# Exploring substitutions in an antibody Fv designed against Fis

The target is the DNA-binding protein Fis from Buchnera aphidicola subsp. Schizaphis graminum.

Target sequence: MSEESMDTGFLVINTKDKQDKTVKKPLRILIKKSLENYFLHLDKSQCVSNLYQLVLSELEQPLLDIIMQHTRGNQTRAASIMGINRSTLRKKLKRYGMN

Starting Fv, numbered sequentially along each chain: VH: EVQLVESGGGLVQPGGSLRLSCAASGFEFFPFAMNWVRQAPGKGLEWVGEIRNKLAGYTTHYAESVKGRFTISRDDSKNSLYLQMNSLKTEDTAVYYCARGWYFAFLGGGGRSGFDPWGQGTTVTVSS VL: DIVMTQTPLSLSVTPGQPASISCKSSQSLLNEYGGNGLNWVLQKPGQSPQRLIYEASNRASGVPDRFSGSGSGTDFTLKISRVEAEDVGVYYCMQTLRLATFGQGTKLEIK

Predicted structure:
């Protein structure tokens, strides 16, 4: 039984190691590290707002793009693959101007 | 409908200033990077600069030809992008377009999906 | 800056015939994830630019399938399998791997 079943989820290829090798990390780790770095470099005077929607847009946009490419624009099939109803998919596509 | 509309173009003398606006509608503005691109009469497209989203700290970058003279800003509450142009030169004469781009802070930065949409453009003429 | 070089700069095509435009970059446009930061933009006469192809080969919404993009790294090609009258305009390649830069443009005309 391999670690591959846990590691084959949403792995993100991290291109930076010291030997110029491809390194695979779980998406959850990349998001956490990115947010830690964001807060670390935040100016004390800056007001953090809309963070949920900003972070969500980083995921939703590429997800919608690849699913719509995969289905050649078929919204019914795309919605089925995503496990959401078609009206929800249409609203998300309109939100990002992808309709 | 997804739309960008530029305004504020006009005739100005060398050394003058002008402020362009770009109004966005039909999409959520705040997650996107925004760009200014210009086209001198009879010439090709020239990137002017960008402003990234709030997650990226609203960082700005400029073409060398305008650096120090032009300032890009945005107001996410008004779905608006701005270009402040100072110390204008005759070579700044162009149609100025705003264009929506992408910047992904978690996925390796820079725009992967090109620019879409583009506005209709606003004409800036710098002459005596 | 990444320099983008298009060839040819002008192209005159009989309707129904294919067209091909080359774009070469001074640096690789391949990103860390295997995608290319290369885009094709069309400006029809009297109109604003419009996105045609992104990430080297993905057609923008509403772009006919007679348009195709290919290539990787530094060498890219836009092909139109059968040119139509509505395809007249100037085609630009544009890289967005770094701060954006455009090719010089290729003017497509109908003969």
């Amino acid at each position: 039984m391999s670690e591959e079943s846990m590691d084959t989820g949403f792995l993100v290829i991290n291109t930076k190691d010291k030997q110029d090798k491809t390194v695979k990390k779980p998406l959850r780790i990349l998001i956490k590290k990115s947010l830690e770095n964001y807060f670390l470099h935040l100016d004390k005077s800056q007001c953090v707002s809309n963070l949920y929607q900003l972070v969500l847009s980083e995921l939703e946009q590429p997800l919608l793009d690849i699913i719509m490419q995969h289905t050649r624009g078929n919204q019914t099939r795309a919605a089925s693959i995503m496990g959401i109803n078609r009206s929800t998919l249409r609203k998300k596509l309109k939100r990002y101007g992808m309709n | 409908e997804v739309q960008l509309v530029e305004s504020g173009g006009g005739l100005v003398q060398p050394g003058g200033s002008l402020r362009l606006s770009c109004a966005a509608s039909g999409f959520e503005f705040f997650p996107f990077a925004m760009n200014w691109v210009r086209q001198a009469p009879g010439k090709g497209l020239e990137w002017v600069g960008e402003i990234r989203n709030k997650l990226a700290g609203y960082t700005t970058h400029y073409a060398e030809s305008v650096k120090g003279r032009f300032t890009i800003s945005r107001d996410d509450s008004k779905n608006s992008l701005y270009l402040q142009m100072n110390s204008l030169k005759t070579e700044d004469t162009a149609v100025y377009y705003c264009a929506r781009g992408w910047y992904f802070a978690f996925l390796g930065g820079g725009g992967r999906s090109g620019f879409d949409p583009w506005g209709q453009g606003t004409t800036v003429t710098v002459s005596s | 800056d990444i320099v983008m070089t298009q060839t040819p700069l002008s192209l005159s095509v009989t309707p129904g015939q294919p067209a091909s435009i080359s774009c070469k970059s001074s640096q690789s446009l391949l990103n860390e994830y295997g995608g290319n930061g290369l885009n094709w933009v069309l400006q029809k006469p009297g109109q604003s630019p419009q996105r045609l192809i992104y990430e080297a080969s993905n057609r923008a919404s509403g772009v006919p399938d007679r348009f195709s993009g290919s290539g990787s790294g530094t060498d890219f090609t836009l092909k139109i399998s059968r040119v139509e009258a509505e395809d007249v305009g100037v085609y630009y390649c544009m890289q967005t791997l770094r701060l954006a830069t455009f090719g010089q443009g290729t003017k497509l005309e109908i003969k």

All structures and outcomes below reflect a computational model's view of the interface, not laboratory measurements.

## Round 1: Light-chain N58K

Light-chain N58K, in CDR-L2, is predicted to be slightly beneficial, and this variant becomes the incumbent. Asn58 rests against target Gln69. Lysine keeps that contact and adds a salt bridge to target Asp65. Light-chain Glu55 now also lies near that aspartate, and their repulsion may limit the gain.

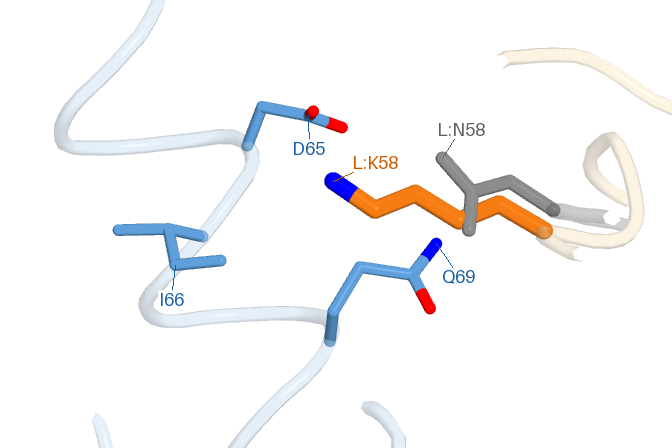
Light-chain N58K, with the old side chain in gray, the new one in orange, and target Asp65, Ile66 and Gln69 in blue. In every panel, a dashed line is a polar contact in that particular model; a bond that most other predictions lack is treated as absent in the text.

## Round 2: Heavy-chain K54E

Reversing a CDR-H2 charge with heavy-chain K54E is predicted to be neutral, so the incumbent stands. Lysine hydrogen-bonds to target Ser49 and the Cys47 backbone. Glutamate loses these bonds but still touches target Leu54, suggesting that they bring little net advantage.

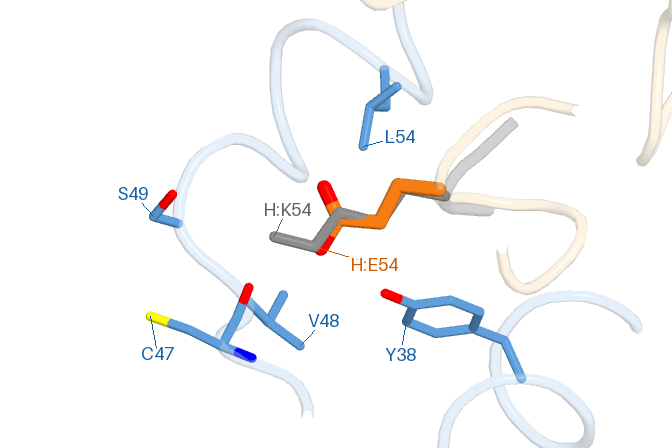
Heavy-chain K54E beside target Cys47, Ser49 and Leu54.

## Round 3: Heavy-chain K54Q

Heavy-chain K54Q is superior by the score and is carried forward. Glutamine stays against target Leu54 and replaces lysine's hydrogen bonds with one to the target's Ser49 backbone. An uncharged amide may suit this site because it is less costly to withdraw from water than either charged group.

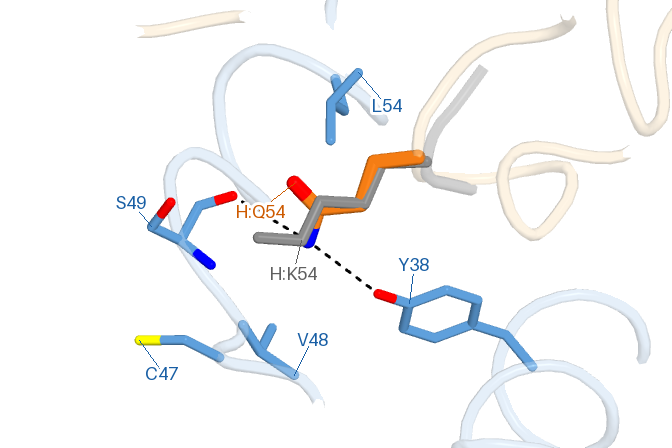
Heavy-chain K54Q with target Cys47, Ser49 and Leu54.

## Round 4: Heavy-chain P31L

In CDR-H1, heavy-chain P31L is predicted to be beneficial and joins the incumbent. Proline touches target Ser57, whereas leucine reaches target Leu54, Arg95 and Tyr96. The longer nonpolar side chain probably fills the space between these helical residues more fully.

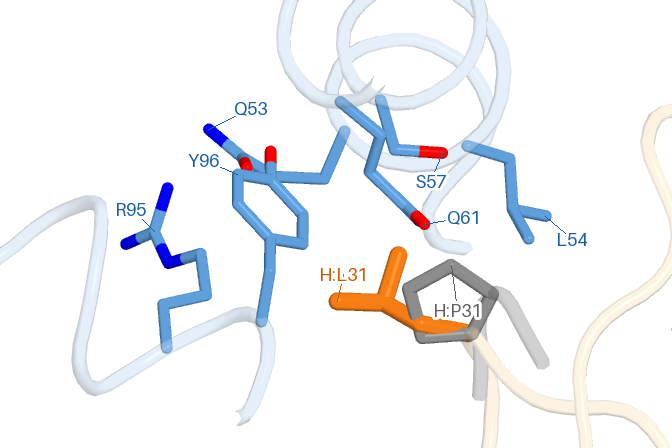
Heavy-chain P31L among target Leu54, Ser57, Arg95 and Tyr96.

## Round 5: Heavy-chain E28D

Heavy-chain E28D, also in CDR-H1, scores level with the incumbent and is set aside. Both acids lie against target Arg95 and form a salt bridge with it, so the pairing appears to tolerate a shorter side chain.

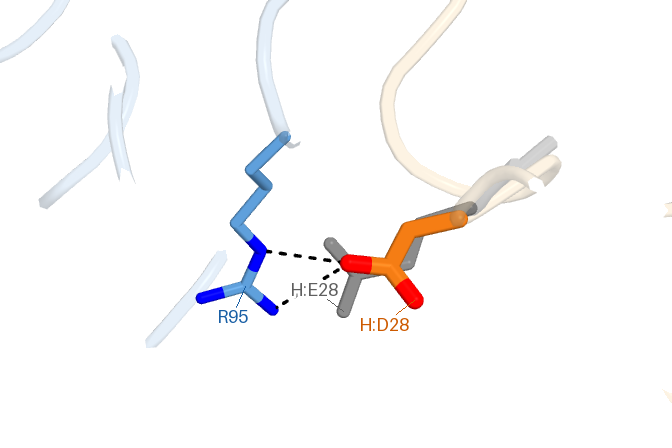
Heavy-chain E28D next to target Arg95.

## Round 6: Heavy-chain Q54K

Restoring lysine through heavy-chain Q54K is inferior by the score, and glutamine stays. Lysine gives up the bond to the target's Ser49 backbone, recovers its earlier bonds to Cys47 and Ser49, and touches Tyr38. Meanwhile, heavy-chain Trp102 loses its hydrogen bond to target Gln61. The comparison agrees with round 3: richer local contacts need not mean a better design.

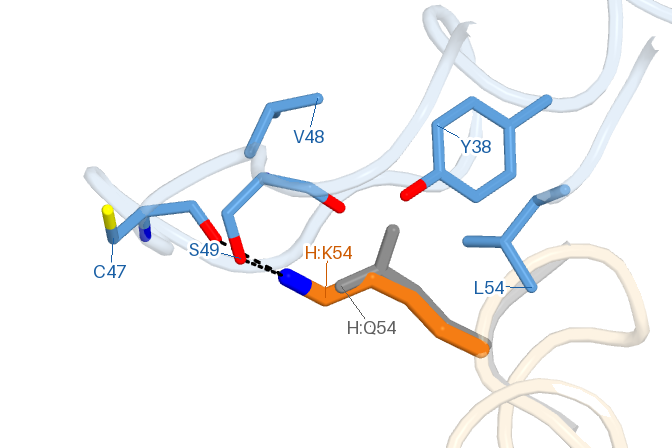
Heavy-chain Q54K near target Tyr38, Cys47 and Ser49.

## Round 7: Heavy-chain G57F and W102L

Together, heavy-chain G57F in CDR-H2 and W102L in CDR-H3 are predicted to be beneficial, and both are kept. Gly57 has no lasting contact, while phenylalanine lies against target Tyr38, His41 and Leu42, a plausible setting for an aromatic ring. Leu102 lacks tryptophan's hydrogen bond to target Gln61 and only grazes Tyr96 and Gly97.

The Fv also repositions, and heavy-chain Phe106 leaves target Ile31 and Leu35. This round alone cannot divide the credit between the substitutions.

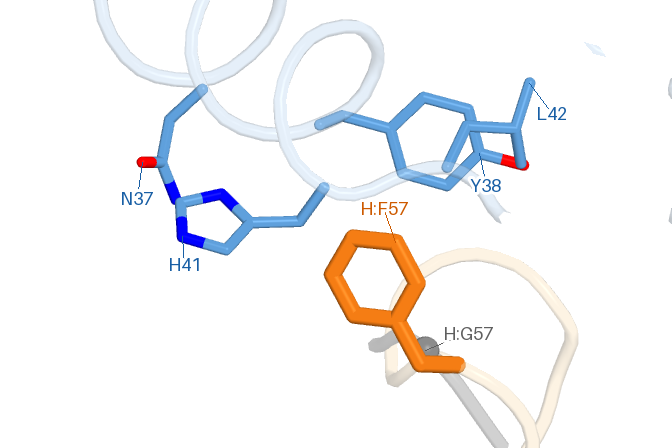
Heavy-chain G57F beside target Tyr38, His41 and Leu42.

## Round 8: Heavy-chain G101R

The prediction for heavy-chain G101R, in CDR-H3, is neutral, so glycine remains. Neither residue engages the target consistently, which may be why the added bulk and charge matter little.

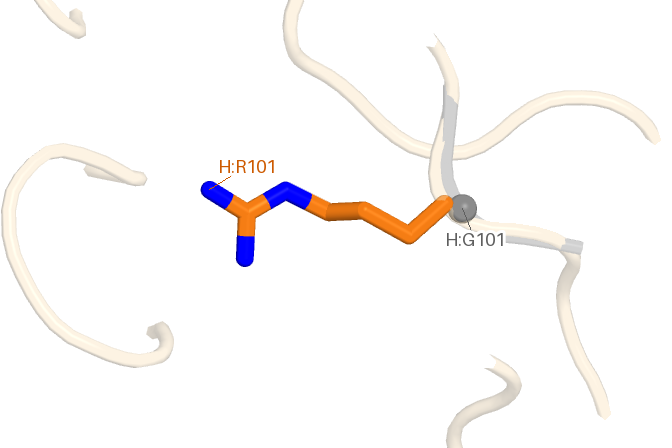
Heavy-chain G101R, with no target residue close enough to draw.

## Round 9: Heavy-chain F57L

Heavy-chain F57L leaves the score essentially unchanged and is not adopted. Leucine keeps the contacts with target Tyr38 and His41 but loses Leu42. The patch seems to accept nonpolar bulk without requiring a ring.

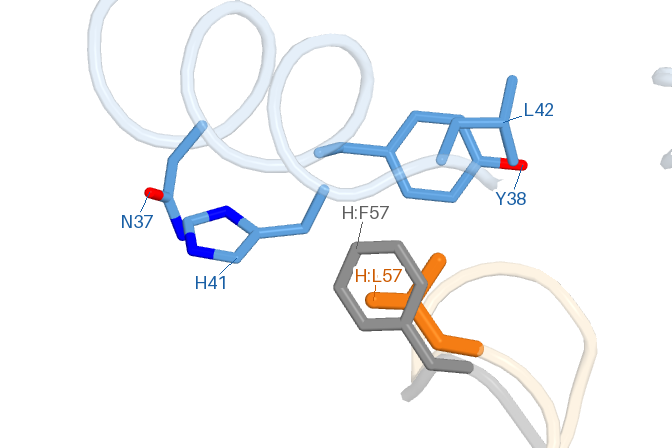
Heavy-chain F57L with target Tyr38, His41 and Leu42.

## Round 10: Light-chain R98K

In CDR-L3, light-chain R98K is predicted to be neutral, and the incumbent holds. The substitution preserves positive charge at a position that makes no sustained target contact either way.

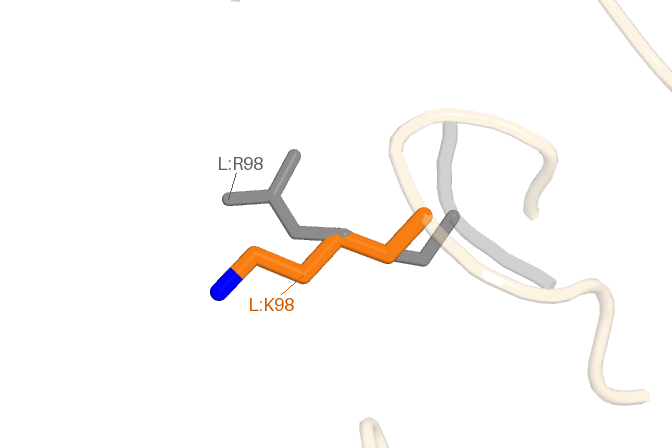
Light-chain R98K, with no target residue near enough to show.

## Round 11: Heavy-chain L31A

Heavy-chain L31A is predicted to be strongly deleterious and is rejected. Where leucine sits against target Leu54, Arg95 and Tyr96, alanine merely brushes Leu54, Ser57 and Gln61. The Fv settles differently, and heavy-chain Phe30 loses target Asn50. Since proline also scores below leucine, reach across this site probably helps anchor the interface.

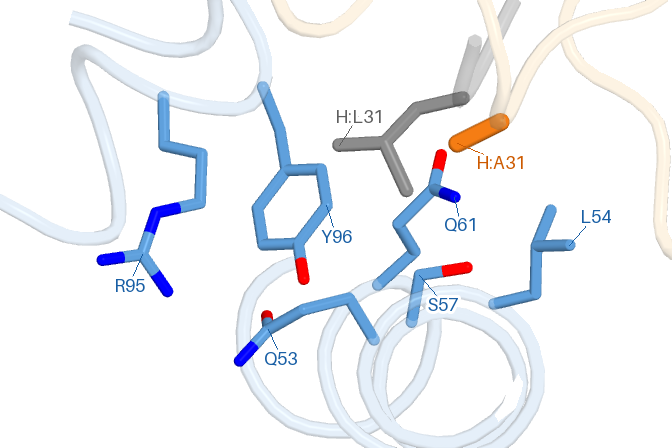
Heavy-chain L31A among target Leu54, Ser57, Gln61, Arg95 and Tyr96.

## Round 12: Heavy-chain Q54E

Heavy-chain Q54E comes out neutral by the score, leaving glutamine in place. The similarly shaped glutamate preserves both the hydrogen bond to the target's Ser49 backbone and the contact with Leu54.

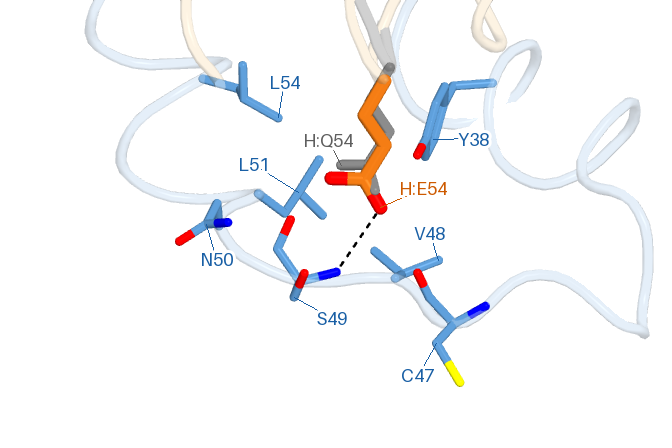
Heavy-chain Q54E beside target Val48, Ser49 and Leu54.

## Round 13: Heavy-chain F29L

Heavy-chain F29L, in CDR-H1, is slightly superior by the score and enters the incumbent. Neither side chain holds a target contact. Nearby, heavy-chain Glu28 loses its packing against target Arg95, though a salt bridge is present, and heavy-chain Leu31 loses target Leu54. These changes do not explain the gain.

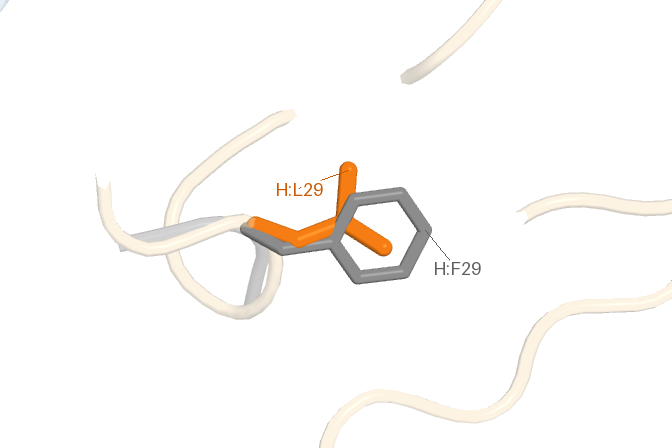
Heavy-chain F29L, with no target residue within drawing range.

## Round 14: Heavy-chain Q54E

On the updated incumbent, heavy-chain Q54E is predicted to be slightly deleterious and is dropped. Both residues touch target Val48 and Leu54 and bond to the Ser49 backbone, so the contacts offer no explanation. Given round 12, any penalty for the negative charge appears small.

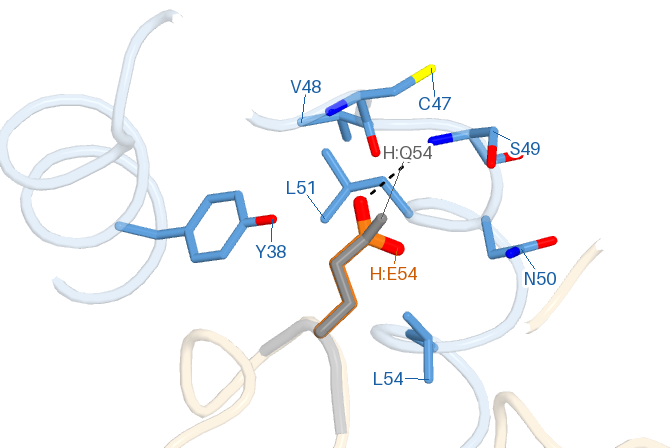
Heavy-chain Q54E with target Val48, Ser49 and Leu54.

## Round 15: Heavy-chain L102W

The reversion heavy-chain L102W is probably inferior by the score, so leucine is retained. In place of leucine's glancing contacts, tryptophan hydrogen-bonds to target Gln61 and the Tyr96 backbone, which does not account for a decline. The result tentatively suggests that W102L contributes to the gain in round 7.

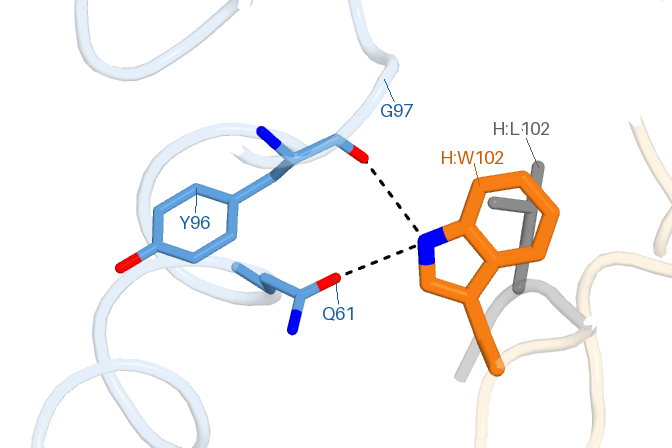
Heavy-chain L102W near target Gln61, Tyr96 and Gly97, with the old binder overlaid on the new pose.

## Round 16: Heavy-chain F106M

Heavy-chain F106M, in CDR-H3, is predicted to be neutral and is not kept. Phenylalanine leans on target Glu58, while methionine finds no stable partner. Heavy-chain Tyr103 gains packing and a hydrogen bond with that glutamate, possibly compensating.

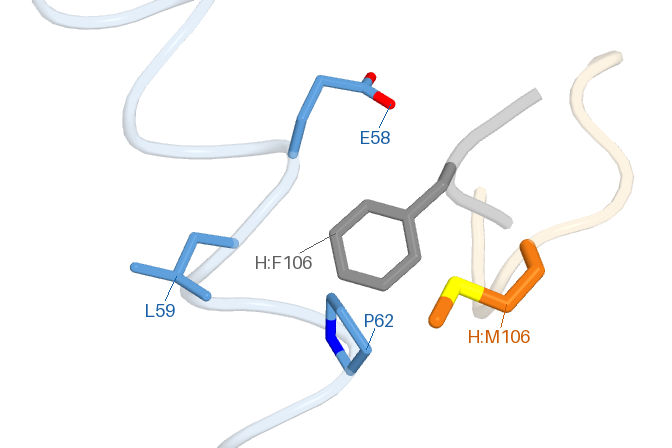
Heavy-chain F106M beside target Glu58, Leu59 and Pro62.

## Round 17: Heavy-chain F30L and Y103D

Pairing heavy-chain F30L in CDR-H1 with Y103D in CDR-H3 is predicted to be deleterious, and neither is adopted. Phe30 covers target Asn50, Gln53 and Leu54, while leucine misses Gln53. Residue 103 only skims target Gln61, whether as tyrosine or aspartate. Reduced packing or the new charge could be responsible, but their effects cannot be separated.

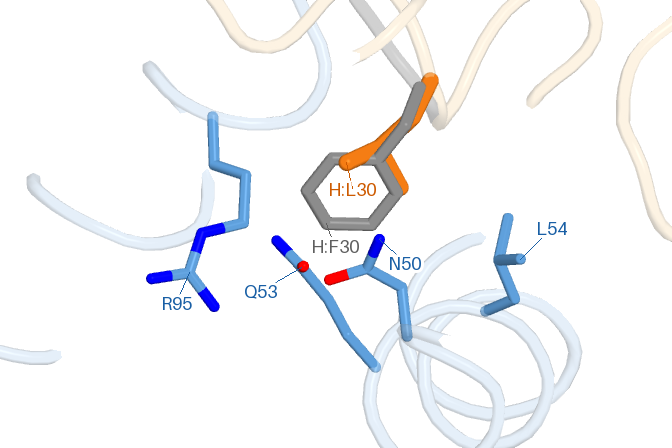
Heavy-chain F30L with target Asn50, Gln53 and Leu54.

## The highest-ranked design

The incumbent from round 13 is the best overall, carrying heavy-chain F29L, P31L, K54Q, G57F and W102L with light-chain N58K. It is far superior to the start by the score, and its interface is predicted with moderate confidence.

Final sequence: VH: EVQLVESGGGLVQPGGSLRLSCAASGFELFLFAMNWVRQAPGKGLEWVGEIRNQLAFYTTHYAESVKGRFTISRDDSKNSLYLQMNSLKTEDTAVYYCARGLYFAFLGGGGRSGFDPWGQGTTVTVSS VL: DIVMTQTPLSLSVTPGQPASISCKSSQSLLNEYGGNGLNWVLQKPGQSPQRLIYEASKRASGVPDRFSGSGSGTDFTLKISRVEAEDVGVYYCMQTLRLATFGQGTKLEIK

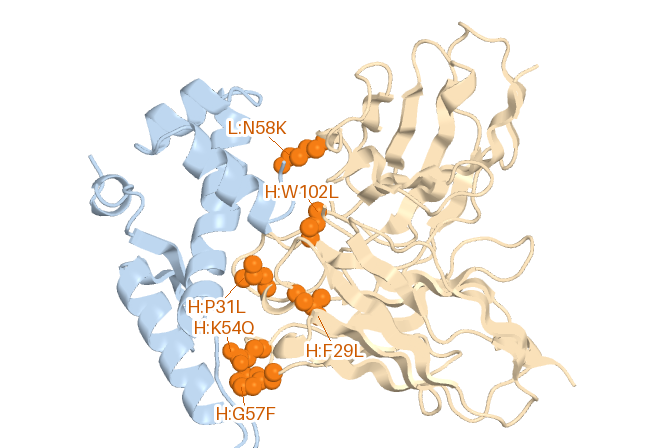
The whole final complex, with the target in pale blue, the binder in pale orange, and side chains that differ from the start as orange spheres.

## What Fis wants from a binder

The predictions most clearly favor a nonpolar side chain with leucine's reach at heavy-chain position 31, against target Arg95 and Tyr96. Around it, heavy-chain Phe30 covers target Asn50, Gln53 and Leu54, and either acid at heavy-chain position 28 pairs with target Arg95.

In heavy-chain CDR-H2, they favor uncharged glutamine at 54, bonded to the target's Ser49 backbone, and accept phenylalanine or leucine at 57, against target Tyr38 and His41. Lysine at light-chain position 58, opposite target Asp65, helps slightly. Leucine is slightly preferred at heavy-chain position 29 and probably preferred at 102, despite little or no target contact.

In the heavy chain, the predictions argue against alanine or proline at 31, lysine at 54, and F30L combined with Y103D, while glutamate at 54 at best matches glutamine. Extra hydrogen bonds alone are an unreliable guide to a better predicted interface.